Interviewer: An arginine stands in a loop just past a helix on our target, a GNAT-family acetyltransferase from the Rhizobium/Agrobacterium group. We start from a 68-residue minibinder.

Target: MLSVSIAKSPEDFEAASALCKELAEWDMAMVQAYGVDPDIVMDLYHGETATSLAARYLRDGAGLFLATWAGSPAGCLAFSPFDDLSDELHRFFVAPALRRRGIGRALMQSVMADIGFRRRRRLLAHTTIYMTDAVALYRAFGLELCPPFRDVPESVRHTEVFLSRRFDAPDRASREAG

Starting binder: SDEAIERLLDSMDLSPNRRRNVADSIEYLADVERRIVFGGPGSVTDYERRLAREAAEALAELIEALEQ

Predicted structure:
């Protein structure tokens, strides 16, 4: 039984933190096959705690969705503002034993619904070539490969993937007002 | 401002991960302060107040380390 909800309580962020630790371990293990020092990946992208996740995602305009499967934490996906008109996806992870059960799709559907209420113009994602399930999910929701929207160290450039999608719905003629 | 925060962070010689965590803490404290100023102490939950206290303590410890 799958449930998806936005994280709000200390218990939610403890669960998200545990998932983020699993993500970090998986990422560091995978990246070595691509000639990247896992300590660089740790320094760039990981080290979140329940406190740091709460500080980042309890803020206005941000959120972290937590998925549970049969009562246990199964995955997460977060978003936060990138600039005035854009949000960026963060913290996507689904526990390996629970993959291919639609959890990633449910997380993404929940984020897309929340962003629709906010009327953003772009959605951004930054991931790696070996996170093939994440890339496939983002493309299924209309994100396309794009040029980097941030600098990354030379040592990781060959593994980094950037995607984006533009939205026209909030700004169609009846909603553009000035 | 974001520029002032960036200059402060540059002066601390932090790893990328610690830099991100410090920046998030500063932004969270600013958000909590603004909400209390506009809406009073009841505008934030007990959990949000604890997080703000923890962020402030972490920043104080970092500043202490820089003064050595």
């Amino acid at each position: 039984m799958l449930s998806v909800s936005i994280a709000k309580s200390p218990e939610d962020f403890e669960a998200a933190s545990a998932l983020c630790k699993e993500l970090a371990e998986w990422d560091m293990a995978m990246v070595q096959a691509y000639g990247v020092d896992p300590d660089i990946v740790m320094d760039l992208y990981h080290g979140e705690t329940a406190t740091s996740l709460a500080a980042r995602y309890l803020r206005d305009g941000a959120g972290l969705f937590l998925a549970t499967w049969a009562g246990s934490p199964a995955g997460c996906l977060a978003f936060s503002p990138f600039d005035d008109l854009s949000d960026e996806l963060h913290r996507f992870f689904v526990a390996p034993a629970l993959r291919r059960r639609g959890i990633g799709r449910a997380l993404m559907q929940s984020v897309m619904a929340d962003i629709g209420f906010r009327r953003r113009r772009r959605l951004l994602a930054h991931t790696t070539i070996y996170m093939t399930d994440a890339v496939a999910l983002y493309r299924a929701f209309g994100l396309e490969l794009c040029p980097p929207f941030r600098d990354v160290p030379e040592s990781v450039r060959h593994t980094e993937v950037f995607l984006s999608r533009r939205f026209d719905a909030p700004d169609r003629a009846s909603r553009e007002a000035g | 401002s974001d520029e002032a925060i960036e200059r402060l962070l540059d002066s601390m010689d932090l790893s990328p991960n610690r830099r991100r965590n410090v920046a998030d803490s500063i932004e969270y404290l600013a958000d909590v302060e603004r909400r209390i100023v506009f809406g009073g102490p009841g505008s934030v939950t007990d959990y949000e107040r604890r997080l703000a206290r923890e962020a402030a303590e972490a920043l104080a410890e970092l500043i202490e380390a820089l003064e050595q």

How do they meet?

Designer: That arginine, Arg59, lies against the binder's Glu27. The binder's second helix also reaches target Leu44, Glu48, Ala55 and Arg56, while its third sets Tyr47 and Leu51 against the neighbouring surface. Every structure and outcome here is computed by prediction, with nothing measured in an assay.

Interviewer: Mutate the binder's serine 15 to proline. Does the variant bind less or more avidly?

Designer: More avidly, by prediction. This loop serine has no steady target contact, whereas proline grazes target Asp43. So light a touch explains little, though proline may also stiffen the loop. The variant becomes the incumbent, our best design so far.

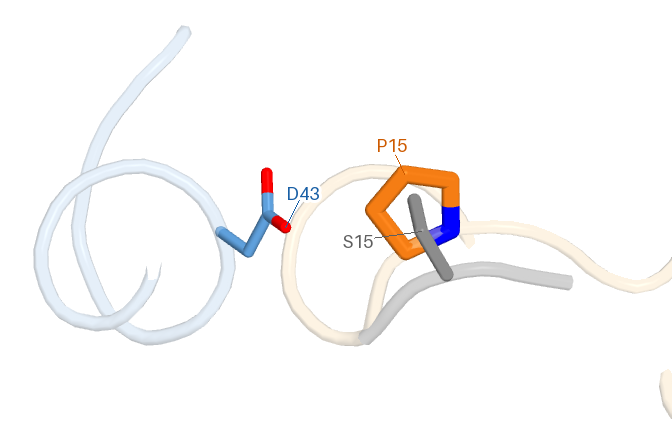
Serine 15 to proline near target Asp43, with the old side chain gray, the new one orange and target residues blue. The close-ups each come from a single predicted structure, whose polar contacts are dashed; the description keeps to bonds found in a majority of the models.

Interviewer: Summarise the consequence of proline 16 to tyrosine with tyrosine 47 to phenylalanine.

Designer: Greatly reduced predicted binding. In the incumbent, Pro16 rests on target Asp43 and Leu44, and Tyr47 on Ser9, Pro10 and Leu58. The variant has no reliable placement, so I cannot separate added bulk at 16 from the missing hydroxyl at 47.

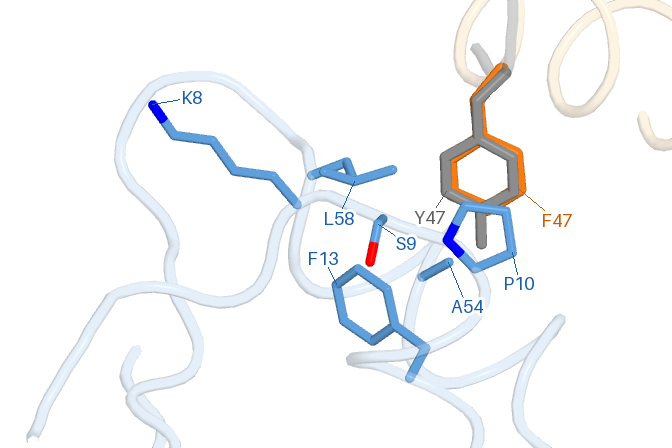
Tyrosine 47 to phenylalanine among target Ser9, Pro10, Phe13, Ala54 and Leu58.

Interviewer: Is asparagine 21 to glutamine, with the binder's glutamate 48 to tryptophan, tolerated?

Designer: No, predicted affinity falls steeply. Asn21 lies against target Ser52, and the binder's Glu48, on the third helix, only brushes Leu58. The altered complex is too uncertain to show which mutation is responsible.

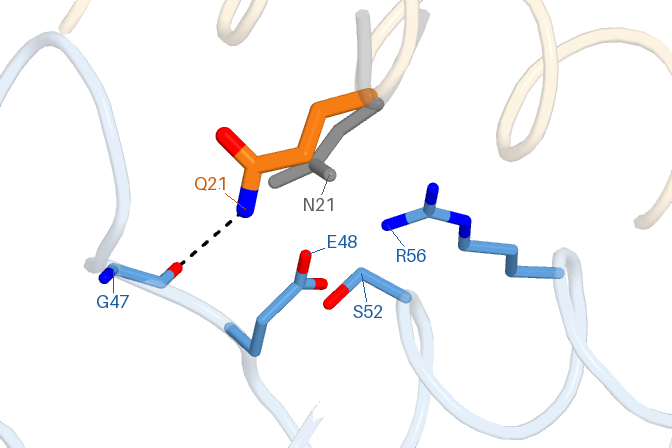
Asparagine 21 to glutamine near target Gly47, Glu48, Ser52 and Arg56.

Interviewer: Consider asparagine 21 to glutamine with aspartate 31 to glutamate. Does that raise, lower or preserve binding?

Designer: It raises predicted binding greatly. Both side chains gain a carbon and keep their chemistry. Gln21 still meets target Ser52 and adds hydrogen bonds to Glu48 and the Gly47 backbone. Asp31 hardly reaches target Arg59 and Asp60, but Glu31 nestles against both and hydrogen-bonds to the Asp60 backbone.

The binder's Arg35 also gains a hydrogen bond to the target's Leu58 backbone, while Arg20 loses its own to Leu44. Extra reach plausibly helps, though neither mutation can claim sole credit. This is the new incumbent, and it casts suspicion on the earlier tryptophan.

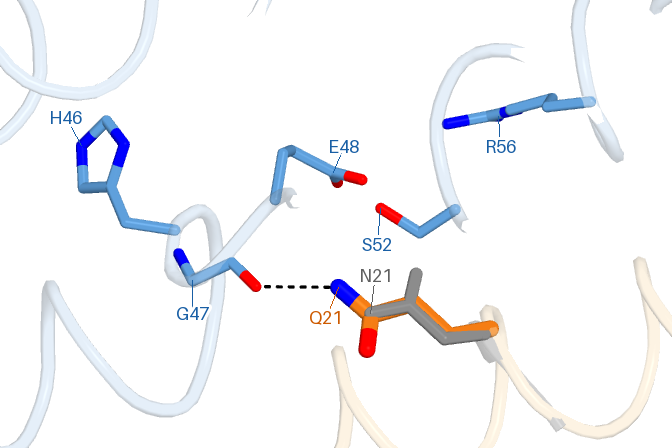
Asparagine 21 to glutamine beside target His46, Gly47, Glu48, Ser52 and Arg56.

Interviewer: Does the binder's glutamate 48 to glutamine, alone, make it bind less or more avidly?

Designer: About equally avidly in the model. Either residue just skims target Leu58, so this charge seems dispensable. The binder's Arg35 trades its Leu58 backbone bond for a salt bridge with Asp60, and Glu31 sits near that aspartate's like charge. The incumbent stays.

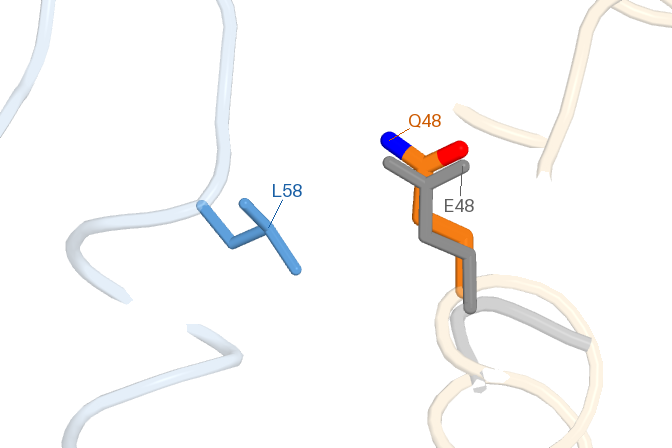
The binder's glutamate 48 to glutamine beside target Leu58.

Interviewer: What follows from tyrosine 28 to valine with leucine 51 to tyrosine?

Designer: Sharply reduced predicted binding. Tyr28 covers target Ala55 and Arg59, and Leu51 fits against Thr51 and Ala54. Valine may leave a gap, or tyrosine may crowd those small residues, but no dependable pose emerges to tell us.

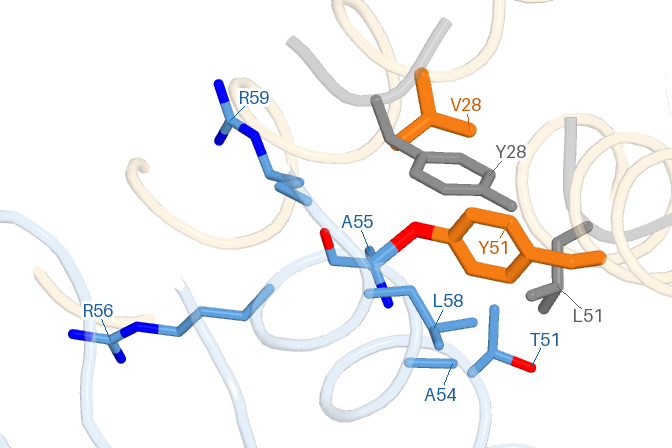
Leucine 51 to tyrosine and tyrosine 28 to valine, with target Thr51, Ala54, Ala55 and Arg59.

Interviewer: Is glutamate 27 to glutamine tolerated alongside the binder's glutamate 48 to tyrosine?

Designer: No, much of the predicted affinity is lost. Glutamine removes a negative charge lying against target Arg59, and tyrosine adds a ring where glutamate scarcely meets Leu58. Either could matter, and the variant cannot be placed with confidence.

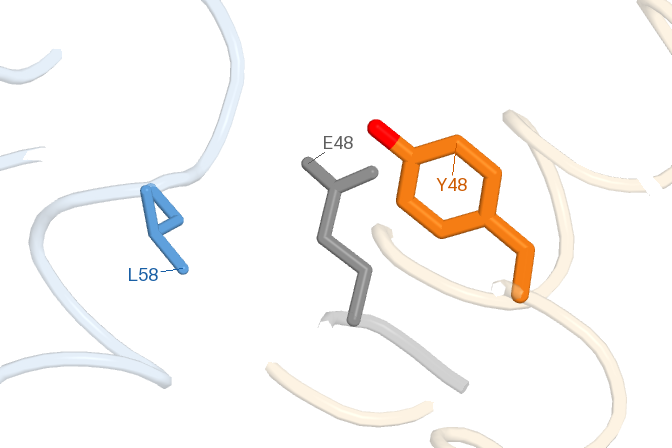
The binder's glutamate 48 to tyrosine near target Leu58, overlaid on the earlier design's pose.

Interviewer: Consider arginine 20 to isoleucine with glutamate 27 to aspartate. Which way does binding move?

Designer: Down, in the prediction. Arg20 forms a salt bridge with target Glu48 and leans on Arg56 despite their like charges. Isoleucine loses the bridge and hardly reaches Arg56. Asp27 gains a salt bridge to target Arg59, while Glu31 sits near Asp60's like charge. I suspect the lost arginine outweighs the gain.

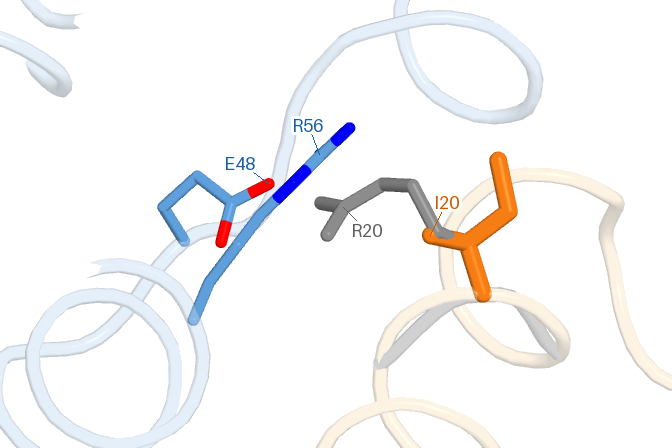
Arginine 20 to isoleucine facing target Glu48 and Arg56.

Interviewer: With aspartate 24 to glycine and leucine 51 to serine, is binding less or more avid?

Designer: Far less avid, as modelled. In the incumbent, Asp24 forms salt bridges with target Arg56 and Arg59, and Leu51 gives nonpolar contact with Thr51 and Ala54. Glycine removes the charge and may loosen the helix, while serine is small and polar. No convincing pose remains to apportion the loss.

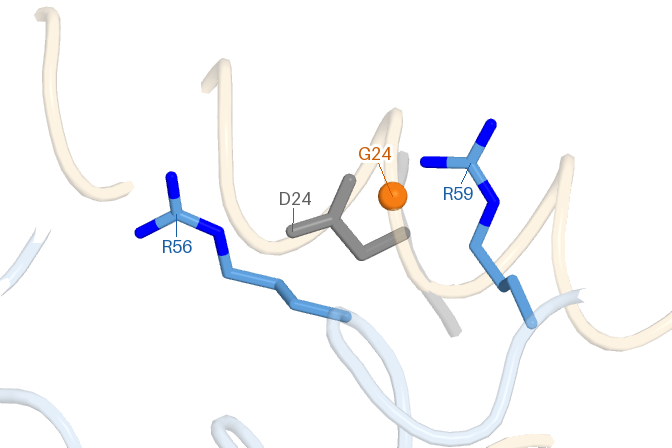
Aspartate 24 to glycine opposite target Arg56 and Arg59.

Interviewer: Summarise arginine 18 to lysine with arginine 20 to methionine.

Designer: Reduced predicted binding. Neither residue at 18 holds a steady target contact. Met20 is long but uncharged, and only grazes target Glu48 and Arg56. Like the isoleucine variant, this suggests that Arg20's salt bridge matters.

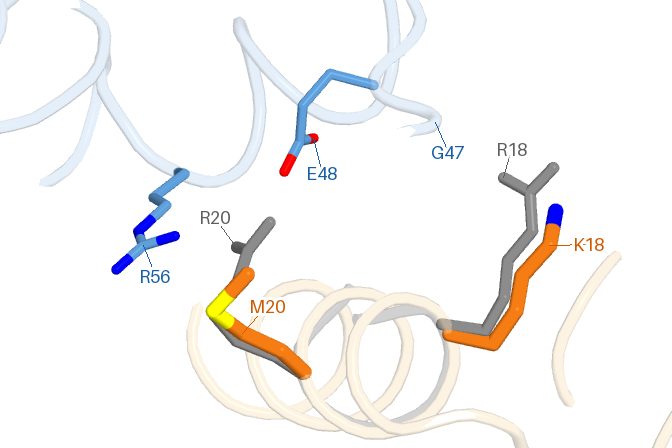
Arginine 20 to methionine and arginine 18 to lysine, with target Gly47, Glu48 and Arg56.

Interviewer: Is proline 16 to phenylalanine tolerated together with arginine 35 to isoleucine?

Designer: No, predicted affinity drops heavily. An aromatic ring again replaces the compact proline against target Asp43 and Leu44, and isoleucine's side chain cannot supply Arg35's hydrogen bond to the Leu58 backbone. With the docking uncertain, both remain suspects.

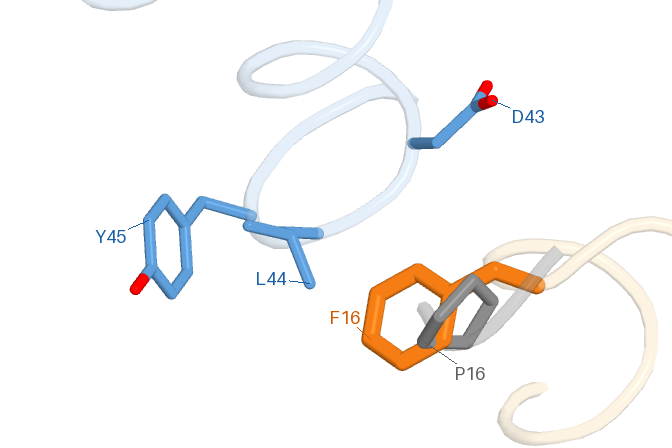
Proline 16 to phenylalanine near target Asp43, Leu44 and Tyr45, overlaid on the earlier design's pose.

Interviewer: Consider the binder's glutamate 48 to leucine with leucine 51 to proline. What happens to binding?

Designer: The model lowers it drastically and finds no settled pose. Glutamate only brushes target Leu58, but Leu51 sits against Thr51 and Ala54. Proline lacks a backbone amide hydrogen and could distort the third helix, although the pair leaves that unproven.

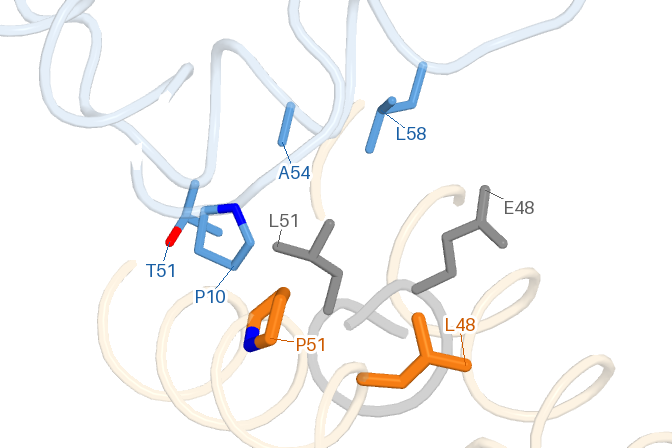
Leucine 51 to proline and glutamate 48 to leucine, with target Pro10, Thr51, Ala54 and Leu58.

Interviewer: Does serine 25 to tryptophan, with tyrosine 28 to phenylalanine, bind less or more avidly?

Designer: More avidly, the prediction says. Trp25 touches target Ala55 only lightly, as serine does, and Phe28 keeps tyrosine's contacts with Ala55 and Arg59. These contacts don't explain the gain, though the hydroxyl at 28 appears unnecessary. Both mutations join the incumbent.

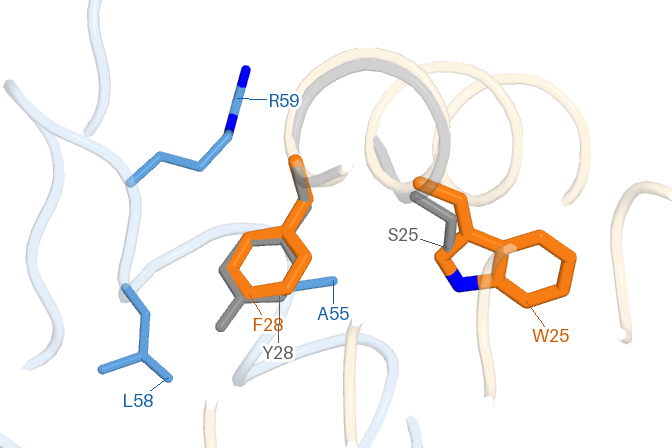
Tyrosine 28 to phenylalanine and serine 25 to tryptophan near target Ala55, Leu58 and Arg59.

Interviewer: What is the consequence of arginine 35 to lysine with the binder's alanine 58 to glutamine?

Designer: Essentially unaltered predicted binding. Lysine keeps the salt bridge Arg35 now makes with target Asp60 but drops the Leu58 backbone bond. Target Arg59 switches its salt bridge from Asp24 to Glu31, and neither residue at binder position 58 makes steady contact. Positive charge may suffice at 35. The incumbent stays.

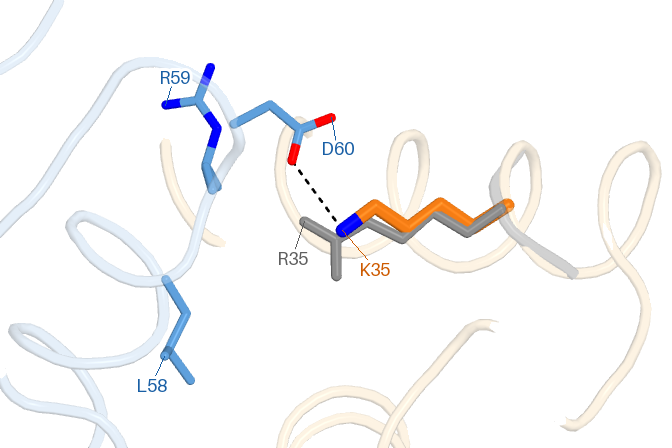
Arginine 35 to lysine beside target Leu58, Arg59 and Asp60.

Interviewer: Is tyrosine 47 to histidine tolerated with the binder's alanine 55 to leucine?

Designer: No, predicted affinity suffers badly. Tyr47 fills a largely nonpolar patch of target Ser9, Pro10, Phe13, Ala54 and Leu58, which smaller, more polar histidine may suit poorly. The binder's Ala55 has no steady target contact, but leucine could disturb the fold. The variant's placement is too doubtful to decide.

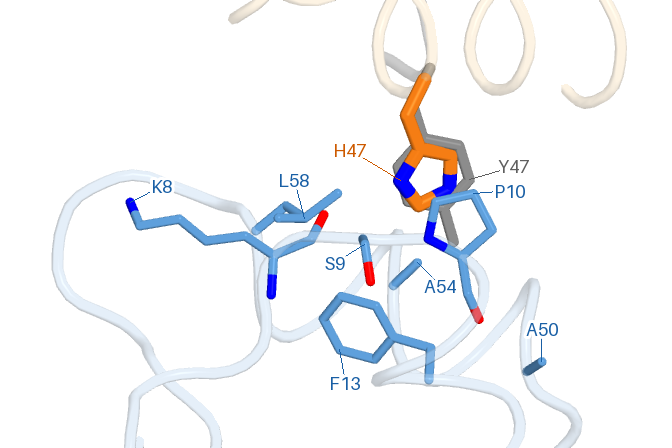
Tyrosine 47 to histidine among target Ser9, Pro10, Phe13, Ala54 and Leu58.

Interviewer: Which design comes out best?

Designer: The one carrying Pro15, Gln21, Trp25, Phe28 and Glu31. Its interface is confidently modelled, and its predicted binding is far better than the start's.

Final binder: SDEAIERLLDSMDLPPNRRRQVADWIEFLAEVERRIVFGGPGSVTDYERRLAREAAEALAELIEALEQ

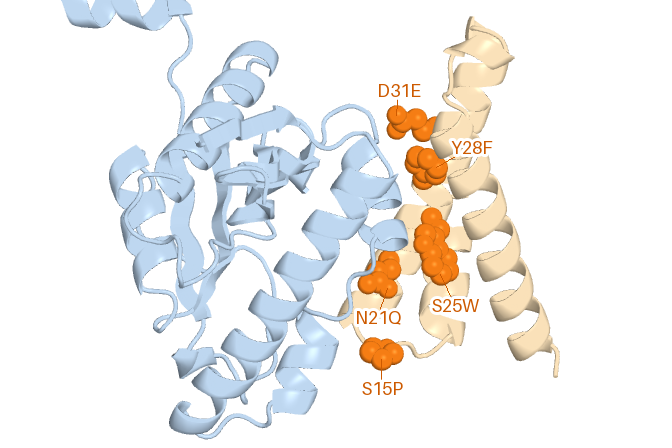
The final complex, with the target pale blue, the binder pale orange and side chains that differ from the start as orange spheres.

Interviewer: What does this target want from a binder?

Designer: The predictions favor a second helix with matched charges: Arg20 for target Glu48, Asp24 for Arg56 and Arg59, and arginine or lysine at 35 for Asp60. They favor Gln21 and Glu31 together, long enough to hydrogen-bond to the target's loops, with Asn17 also bonding around His46. Packing comes from prolines at 15 and 16, Glu27 and an aromatic ring at 28 against target Arg59, and Tyr47 and Leu51 around target Ala54.

They argue against uncharged replacements at 20, aromatic rings at 16, large hydrophobic residues at binder position 48, and giving up Asp24, Tyr47 or Leu51. Those warnings all come from paired mutations, so each is an inference.